Designing a nanobody against copper resistance protein CopB

How can a binder grip a surface that mixes oily side chains, charges and exposed backbone? This site on CopB from Alphaproteobacteria has loops rich in valine and aromatic residues beside strands that carry acidic groups. Covering the nonpolar parts is generally favorable, but any polar group that loses its water needs a new partner.

Target sequence: MESAEVQALYSRAVGVYTDLQVGVRQDVEPYGRTYATVGFESLLPYWFDVEGAAFLSTKGDLLARLEGTYDLRLTNRLILQPRAELNFAAQSTPETRTGSGLSNAELGLRLRYEIRREFAPYIGVSWDRKAGKTADYARARGEDIEATSVVVGIKAFF

Starting nanobody: QVQLVESGGGLVQAGGSLRLSCAASGRTFSIISTGWFRQAPGKERDIVAAIRSGTDYTYYADSVKGRFTISRDNAKNTVYLQMNSLKPEDTAVYYCNAAVEYRSNGEKYQSWGQGTQVTVSS

The predicted pose of the binder on its target:
């Protein structure tokens, strides 16, 4: 099942490594909902990138998301990047099949090779799992509560 | 690509002063933050001080507060670390780190210099 989300955020420095963000999130697929957003992004020392956000929908739904990545440089060209994303809801929302508490978690591990700093192919694995009542909603529909994927991509700048 | 060049290290007696410089060069990026880190033999690399470009935000490790001052020269894309009242415990290799944002896609990246040795004799 495919999902789609678009955000428009204003970001402002509030510390040496931290931005505060405000804006809007619009979910498009599979369910349309509009959220006001407040969040942060920190590039912590030693290459942690941590993002957190809270979302309040026009219908009163309160959600939260916490994301993190870390670049572990194994060699001058080889980077191992663990990744994690957690999604939470304050309430159960049957219309979006979202349960209260932890809704889902995604863990990933990517191995990136920097041919140049601006051009780096990667391969990795990703594991996504629904939790709690969100998983119960999925089971009731006969859907899988977890998936493991191989990912391939390129990190590029110009 | 961002390139960082450190300078200003050396040997100094306890109580003395040194000023480290970190010059950034390269194209197509904006510098977000620049920091100084140090690594003594057998220890992990630890943050010493950092400064946010375009703001007054600075950070200092407790062990260097009041003795070290970080500053930036926007025209030269250079960050300085003024180290006063040096102690033997400050002996380490000092590294410059810059967090940058590339203009092409907004991706953030960190880059390290090669390091400069600071040795404080008693």
């Amino acid at each position: 099942m495919e999902s789609a989300e678009v955000q428009a955020l204003y970001s402002r420095a509030v510390g040496v490594y931290t931005d505060l963000q405000v804006g809007v999130r619009q979910d498009v697929e599979p369910y349309g909902r509009t959220y006001a957003t407040v969040g942060f992004e920190s590039l912590l020392p030693y290459w942690f990138d941590v993002e957190g956000a809270a979302f309040l929908s026009t219908k009163g739904d309160l959600l939260a998301r916490l994301e993190g990545t870390y670049d572990l440089r194994l060699t001058n060209r080889l980077i191992l990047q663990p990744r994690a994303e957690l999604n939470f809801a304050a309430q159960s929302t049957p219309e979006t099949r979202t349960g209260s508490g932890l809704s889902n978690a995604e863990l990933g591990l990517r191995l990136r090779y920097e041919i140049r700093r601006e051009f780096a192919p990667y391969i990795g694995v990703s594991w996504d799992r629904k939790a709690g009542k969100t998983a119960d909603y999925a089971r009731a529909r006969g859907e899988d509560i977890e998936a493991t994927s191989v990912v391939v991509g390129i990190k590029a700048f110009f | 690509q961002v390139q960082l060049v450190e300078s200003g290290g050396g040997l100094v007696q306890a109580g003395g002063s040194l000023r480290l410089s970190c010059a950034a060069s390269g194209r197509t990026f904006s510098i977000i933050s620049t920091g100084w880190f140090r690594q003594a033999p057998g220890k992990e690399r630890d943050i010493v001080a950092a400064i946010r470009s375009g703001t007054d935000y600075t950070y200092y490790a407790d062990s260097v507060k009041g003795r070290f001052t970080i500053s930036r020269d926007n025209a030269k894309n250079t960050v300085y670390l003024q180290m006063n009242s040096l102690k033997p415990e400050d002996t380490a290799v000092y590294y410059c780190n810059a967090a940058v944002e590339y203009r092409s896609n907004g991706e953030k990246y960190q880059s390290w210099g090669q390091g400069t040795q600071v040795t404080v004799s008693s």

Residues are numbered sequentially along each chain, without an antibody scheme. All structures and binding outcomes here are computed predictions, not measurements.

At the start, the binder's CDR1 and CDR2 loops meet the target stretch from Ala13 to Asp19, while CDR3 reaches the target's tail, Ala156 to Phe158. Each design is made from and compared with the template, the best design so far.

1. What follows from changing binder Ile32 to Phe in CDR1, Arg52 to Lys in CDR2 and Asn105 to Leu in CDR3? Prediction: The design ranks far worse and is dropped. In the template, Arg52 forms a salt bridge with target Asp19 and hydrogen bonds to the backbone of target Gly15 and Thr18. Asn105 bonds to the backbone of target Ala156, and Ile32 grazes target Leu43. The variant yields no reliable complex. Lysine keeps the charge but lacks arginine's broad array of hydrogen-bond donors, a plausible cause that this design does not isolate.

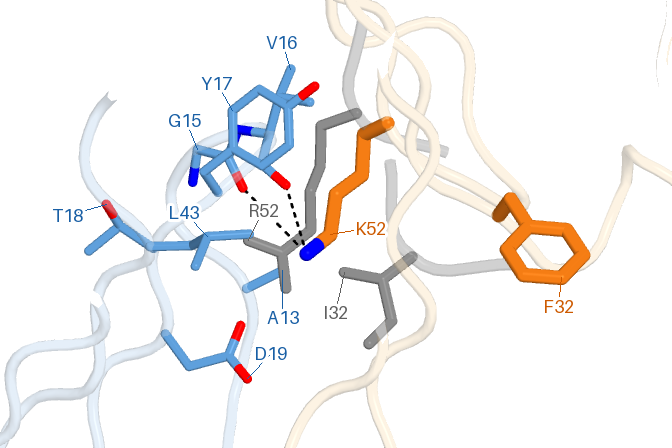
Arg52 to Lys and Ile32 to Phe, with old side chains gray, new ones orange, and target residues including Gly15, Thr18, Asp19 and Leu43 blue. Each close-up shows one of several predicted models, with close polar atoms joined by dashes; only those that persist from model to model count as bonds in the text.

2. How does binder Ala99 to Val, in CDR3, fare? Prediction: It ranks better and becomes the template. Alanine has no lasting contact, whereas valine reaches the ring of target Tyr17, suggesting that its extra carbons fill a nonpolar gap. Among other shifts, binder Lys108 leaves target Leu43 and pairs with target Asp19, while binder Gln110 settles against that leucine.

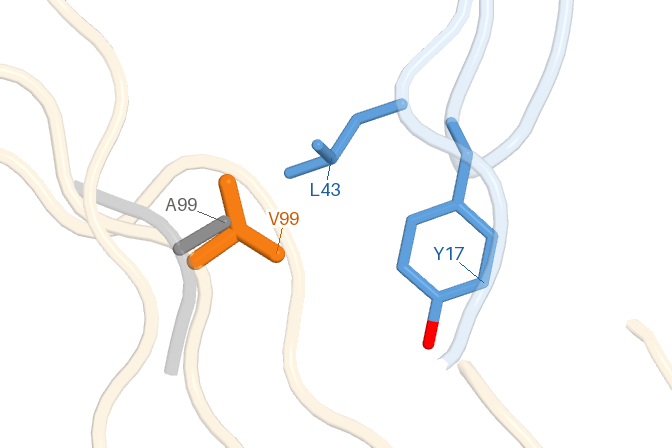
Ala99 to Val, with target Tyr17 and Leu43.

3. What about binder Ser33 to Thr in CDR1, together with Asn105 to Leu? Prediction: The ranking is about the same, and the template stays. Threonine keeps serine's hydrogen bond to the backbone of target Val16 and its contact with target Tyr17, adding packing against the valine. Leucine cannot reproduce asparagine's bond to target Ala156. A gain may offset a loss, or both may matter little.

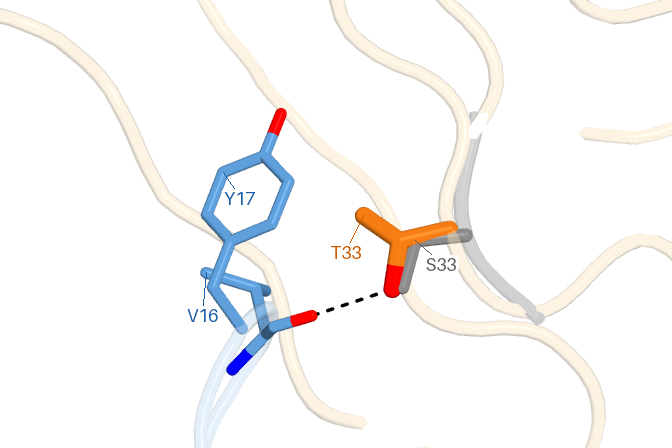
Ser33 to Thr, with target Val16 and Tyr17.

4. What is the effect of binder Thr55 to Val in CDR2 and Tyr102 to His in CDR3? Prediction: The pair is predicted to diminish binding and is not kept. Position 55 loses a faint contact with target Ala13. Histidine stays against target Phe157 and adds packing and a hydrogen bond at target Phe158. These contacts do not explain the decline.

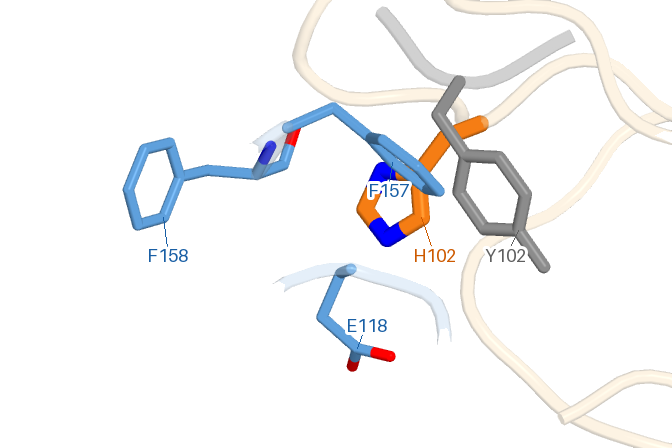
Tyr102 to His, with target Glu118, Phe157 and Phe158.

5. How do binder Tyr57 to Trp and Tyr59 to Val in CDR2 combine with Glu101 to Arg in CDR3? Prediction: This is a better predicted binder, and all three replacements carry forward. Glu101 has no steady partner, but arginine forms a salt bridge with target Glu41. Trp57 covers target Val14, Gly15 and Val16, giving up tyrosine's contact with target Ala13, and Val59 rests against target Val16, which Tyr59 only skims. Charge pairing and closer nonpolar fit may both contribute.

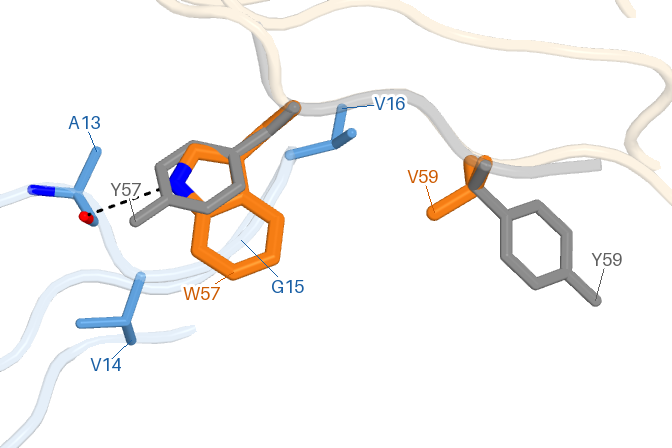
Tyr57 to Trp and Tyr59 to Val, with target Ala13 through Val16.

6. What does binder Tyr102 to Asn do on its own? Prediction: It ranks lower, so tyrosine remains. Both side chains touch target Phe157, but a small polar amide probably offers that ring a poorer surface than tyrosine does. A contact can persist while its quality changes.

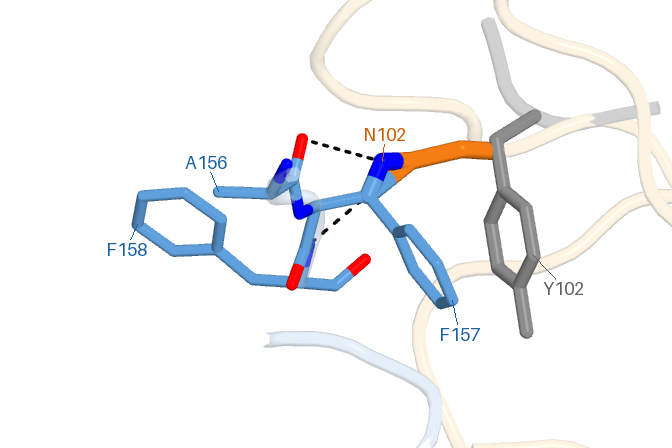
Tyr102 to Asn, with target Ala156, Phe157 and Phe158.

7. What happens with the binder reversions Trp57 to Tyr and Val59 to Tyr, plus Asn105 to Thr? Prediction: The design ranks worse and is set aside. Tyr57 regains target Ala13, but Tyr59 again scarcely reaches target Val16. Thr105 lies against target Phe157 without asparagine's bond to target Ala156. Since binder Arg101 is still present, the CDR2 pair, Asn105 or both appear to have value of their own.

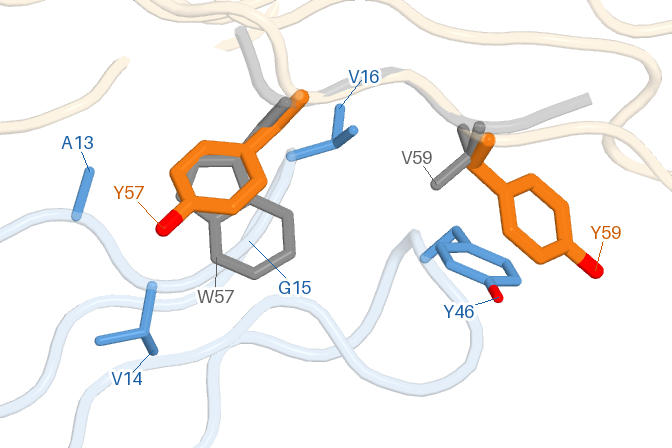
Trp57 to Tyr and Val59 to Tyr, with target Ala13 through Val16 and Tyr46.

8. Where does binder Tyr109 to Glu, in CDR3, rank? Prediction: It comes out roughly level with the template, which is retained. Glutamate preserves the contact with target Phe157 and adds a salt bridge to target Lys155. The cost of drawing charged groups out of water may cancel the benefit of pairing them.

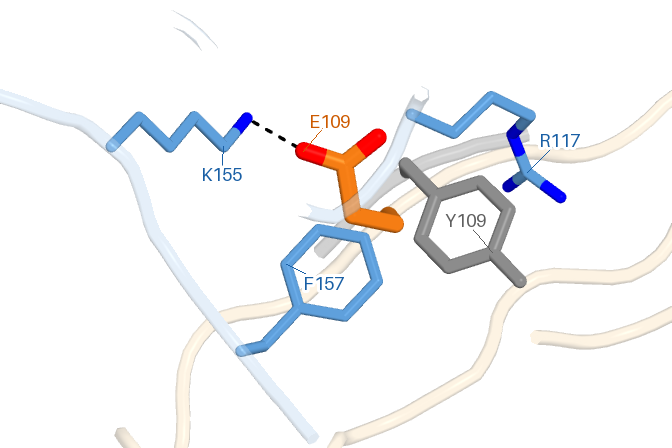
Tyr109 to Glu, with target Arg117, Lys155 and Phe157.

9. What comes of binder Thr58 to Ala in CDR2 with Arg101 to His? Prediction: The result is a far poorer predicted binder and is discarded. Position 58 only brushes target Val16 either way. Histidine, shorter than arginine and mostly neutral, loses the salt bridge to target Glu41. That is a likely cause, although binder Trp57 also loses contact with target Val16, and Ala58 may share responsibility.

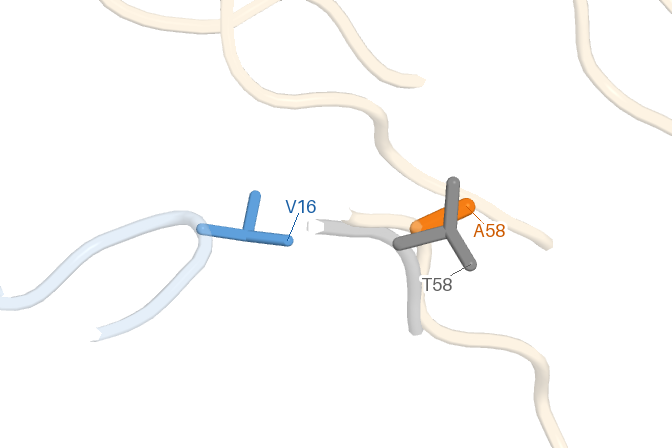
Thr58 to Ala, with target Val16.

10. How does the complex respond to binder Ala50 to Trp in CDR2? Prediction: The design ranks far lower, and alanine stays. Its methyl group sits against target Tyr17, whereas the tryptophan variant cannot be placed on the target with confidence. The likely inference is that this spot has no room for a large ring.

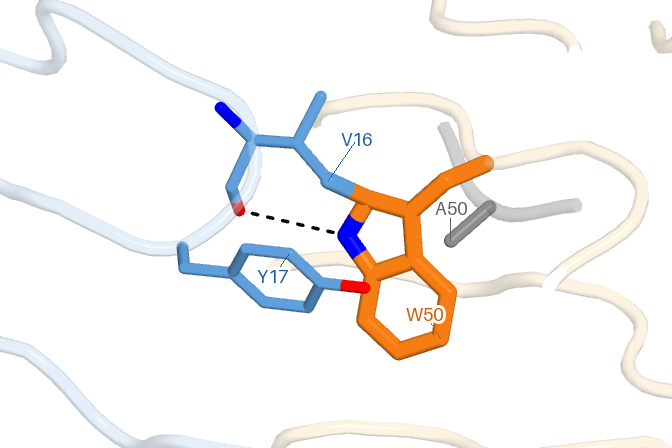
Ala50 to Trp, with target Val16 and Tyr17.

11. What if the binder takes Ser33 to Gly, Tyr102 to Trp and Tyr109 to Arg? Prediction: The combination is expected to diminish binding, and none of it is kept. Glycine loses serine's contacts with target Val16 and Tyr17. Trp102 and Arg109 both leave target Phe157 for the area around target Arg117, where Arg109 pairs with target Glu114 but approaches the like charge of target Arg73. Binder Ser104 and Asn105 lose their bonds to the target's tail, suggesting that CDR3 is displaced.

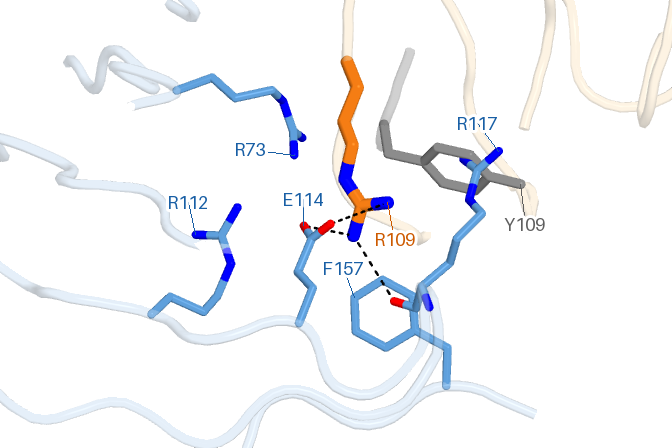
Tyr109 to Arg, with target Arg73, Glu114, Arg117 and Phe157.

12. How does binder Lys108 to Tyr, in CDR3, compare? Prediction: It ranks worse, so lysine is retained. In this template, lysine forms a salt bridge with target Glu41. Tyrosine touches target Glu41, Leu43 and Asp49 but carries no charge. This acidic patch seems to favor a positive partner over broader packing.

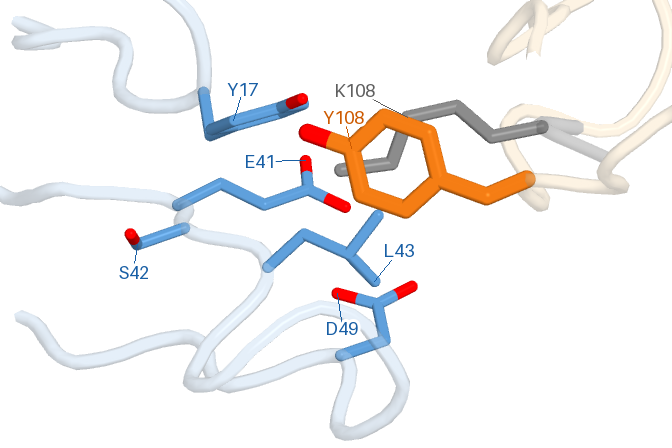
Lys108 to Tyr, with target Glu41, Leu43 and Asp49.

13. What results from binder Thr55 to Ile with Ser104 to Pro in CDR3? Prediction: This is a poorer predicted binder, and the template holds. Position 55 remains at the fringe of target Ala13. Proline loses serine's packing against target Phe158 and its hydrogen bond to that residue's backbone, while binder Asn105 loses its bond to target Ala156. Proline lacks a hydroxyl and restricts the loop's shape, which could explain these losses, though its effect is not isolated.

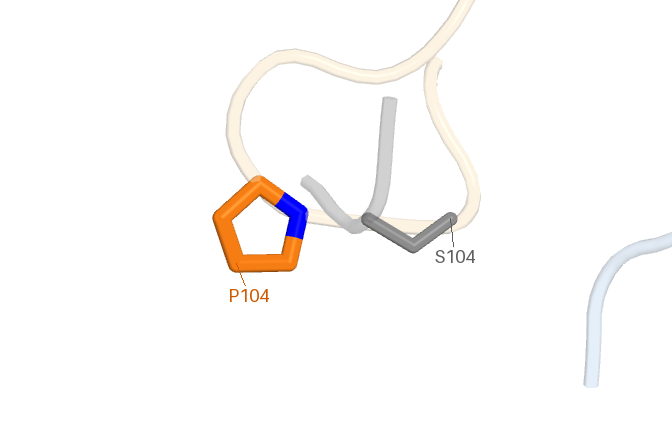
Ser104 to Pro, with the old binder laid onto the new pose.

14. How do binder Arg52 to Tyr and Tyr109 to Phe fare together? Prediction: They rank far worse and are dropped. No dependable pose emerges for comparing contacts. Phenylalanine retains a ring that could meet target Phe157, and position 109 tolerates glutamate in design 8. Suspicion therefore falls on Tyr52, which cannot replace arginine's salt bridge to target Asp19.

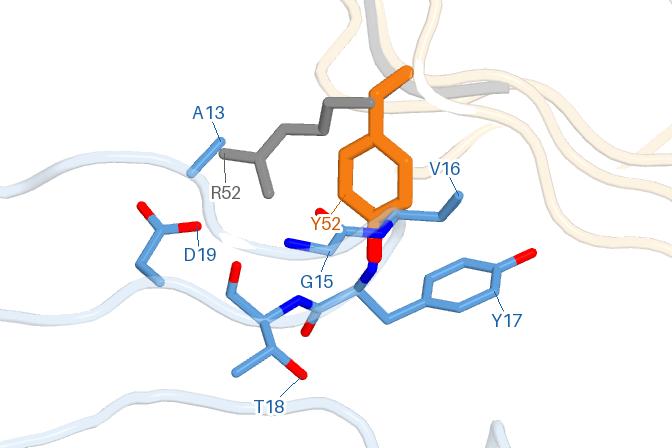
Arg52 to Tyr, laid onto the template's pose, with target Ala13 and Gly15 through Asp19.

15. What do binder Ile51 to Pro and Thr55 to Ser, both in CDR2, do? Prediction: They are predicted to diminish binding sharply, and neither carries forward. The original residues only graze target Val16 and Ala13, respectively, yet the variant has no trustworthy pose. Direct contacts do not explain this. Proline may distort the backbone that positions its binder neighbors, Ala50 and Arg52.

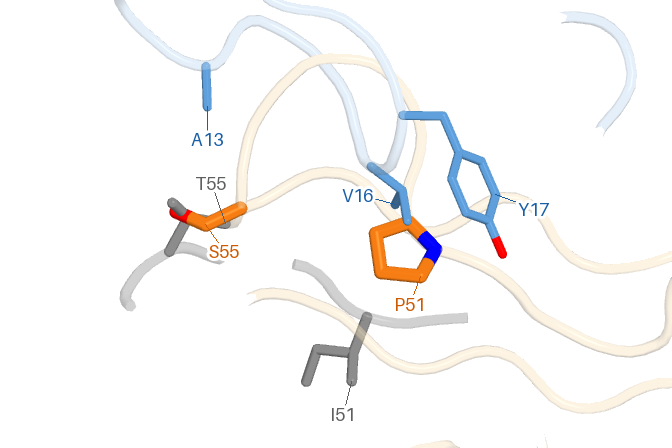
Ile51 to Pro and Thr55 to Ser, laid onto the template's pose, with target Ala13, Val16 and Tyr17.

16. What is the outcome of binder Arg103 to Val in CDR3? Prediction: The ranking is essentially unchanged, and the template keeps arginine. That residue makes only glancing contact with target Phe158, and valine has no persistent contact. The side chain here appears to contribute little.

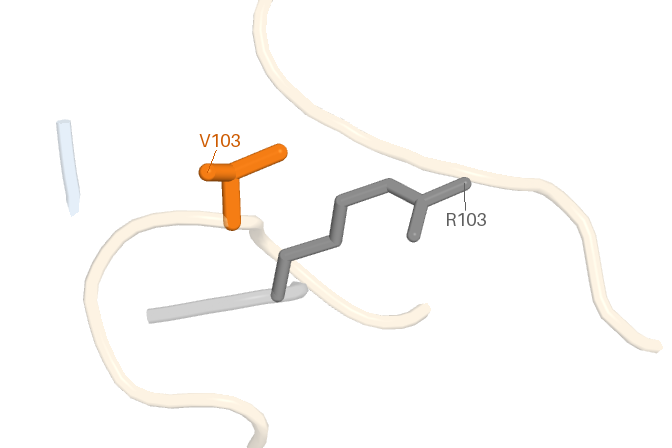
Arg103 to Val in the binder.

17. Where do binder Thr28 to Gly in CDR1 and Asn97 to Arg in CDR3 lead? Prediction: The design ranks higher and becomes the template. Position 28 has no steady target contact before or after. Asn97 has none either, but the longer arginine reaches target Tyr17 with a hydrogen bond. Elsewhere, binder Gln1 gains contact with target Phe157, and binder Gln110 loses a bond to the backbone of target Tyr46. Arginine's new bond is a plausible source of the gain, though glycine could also help by loosening CDR1.

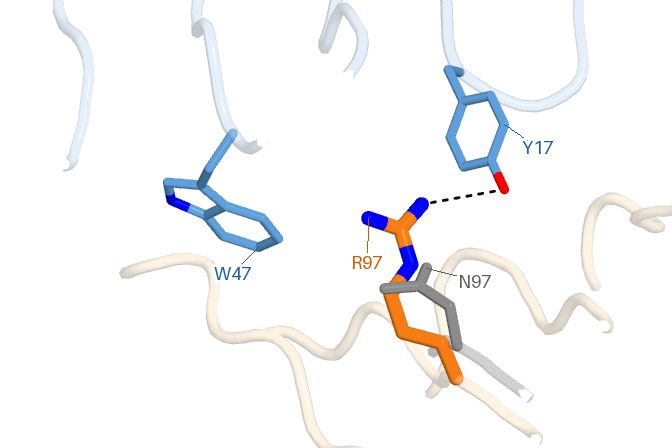
Asn97 to Arg, with target Tyr17 and Trp47.

18. What follows from binder Ser33 to Thr, Arg97 to Met and Arg101 to Lys? Prediction: The design ranks far lower and is not kept. Methionine loses the hydrogen bond to target Tyr17 and merely brushes target Trp47. Lys101, although positive, loses the salt bridge to target Glu41. Thr33 bonds to the backbone of target Val16 but no longer lies against target Tyr17. Because Thr33 is tolerated in design 3, the missing arginines are the likelier cause, perhaps through their reach and bonding geometry.

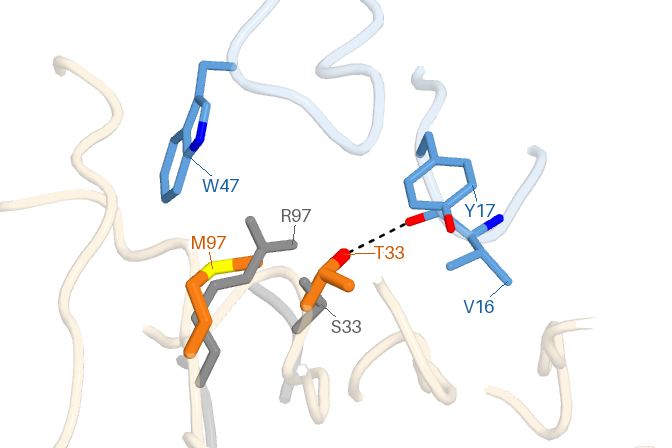
Ser33 to Thr and Arg97 to Met, with target Val16, Tyr17 and Trp47.

The best overall is design 17, which ranks far better than the start and has a confidently predicted interface. It carries Thr28 to Gly, Tyr57 to Trp, Tyr59 to Val, Asn97 to Arg, Ala99 to Val and Glu101 to Arg.

Final nanobody: QVQLVESGGGLVQAGGSLRLSCAASGRGFSIISTGWFRQAPGKERDIVAAIRSGTDWTVYADSVKGRFTISRDNAKNTVYLQMNSLKPEDTAVYYCRAVVRYRSNGEKYQSWGQGTQVTVSS

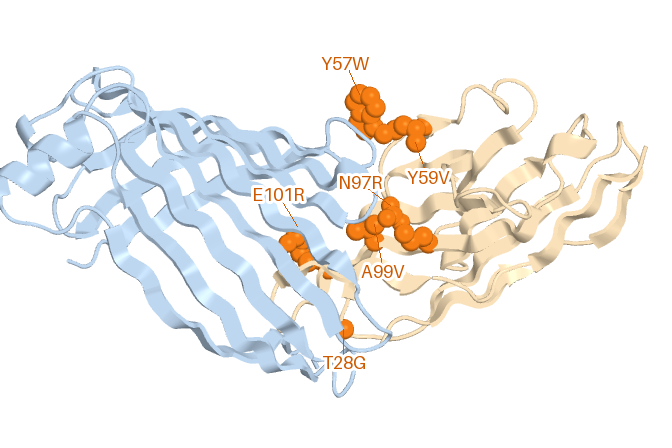
The whole final complex, with the target pale blue, the binder pale orange and side chains that differ from the start as orange spheres.

What does this target want from a binder? Along target Ala13 to Asp19, the predictions favor binder Arg52 to bond with backbone and acid together, small Ser33 and Ala50 against target Tyr17, and nonpolar Trp57 and Val59 over target Val16. Binder Arg97 adds a hydrogen bond to target Tyr17. Binder Val99, the only improvement tested alone, supplies a compact nonpolar group that ends up against target Leu43 and Trp47.

Facing target Glu41 and Asp49, the predictions favor long, positive side chains, namely binder Arg101 and Lys108. At the target's tail, they favor binder Tyr102 against target Phe157, with the small polar Ser104 and Asn105 bonding to the target backbone.

The changes to avoid, by these predictions, are bulk at binder position 50, a small amide at 102 and loss of charge at 108. Evidence from combined replacements also counts against proline at 51 or 104 and against exchanging Arg52 or Arg101, even for lysine. Binder positions 103 and 109 allow some latitude, and an added contact does not by itself make a better predicted binder.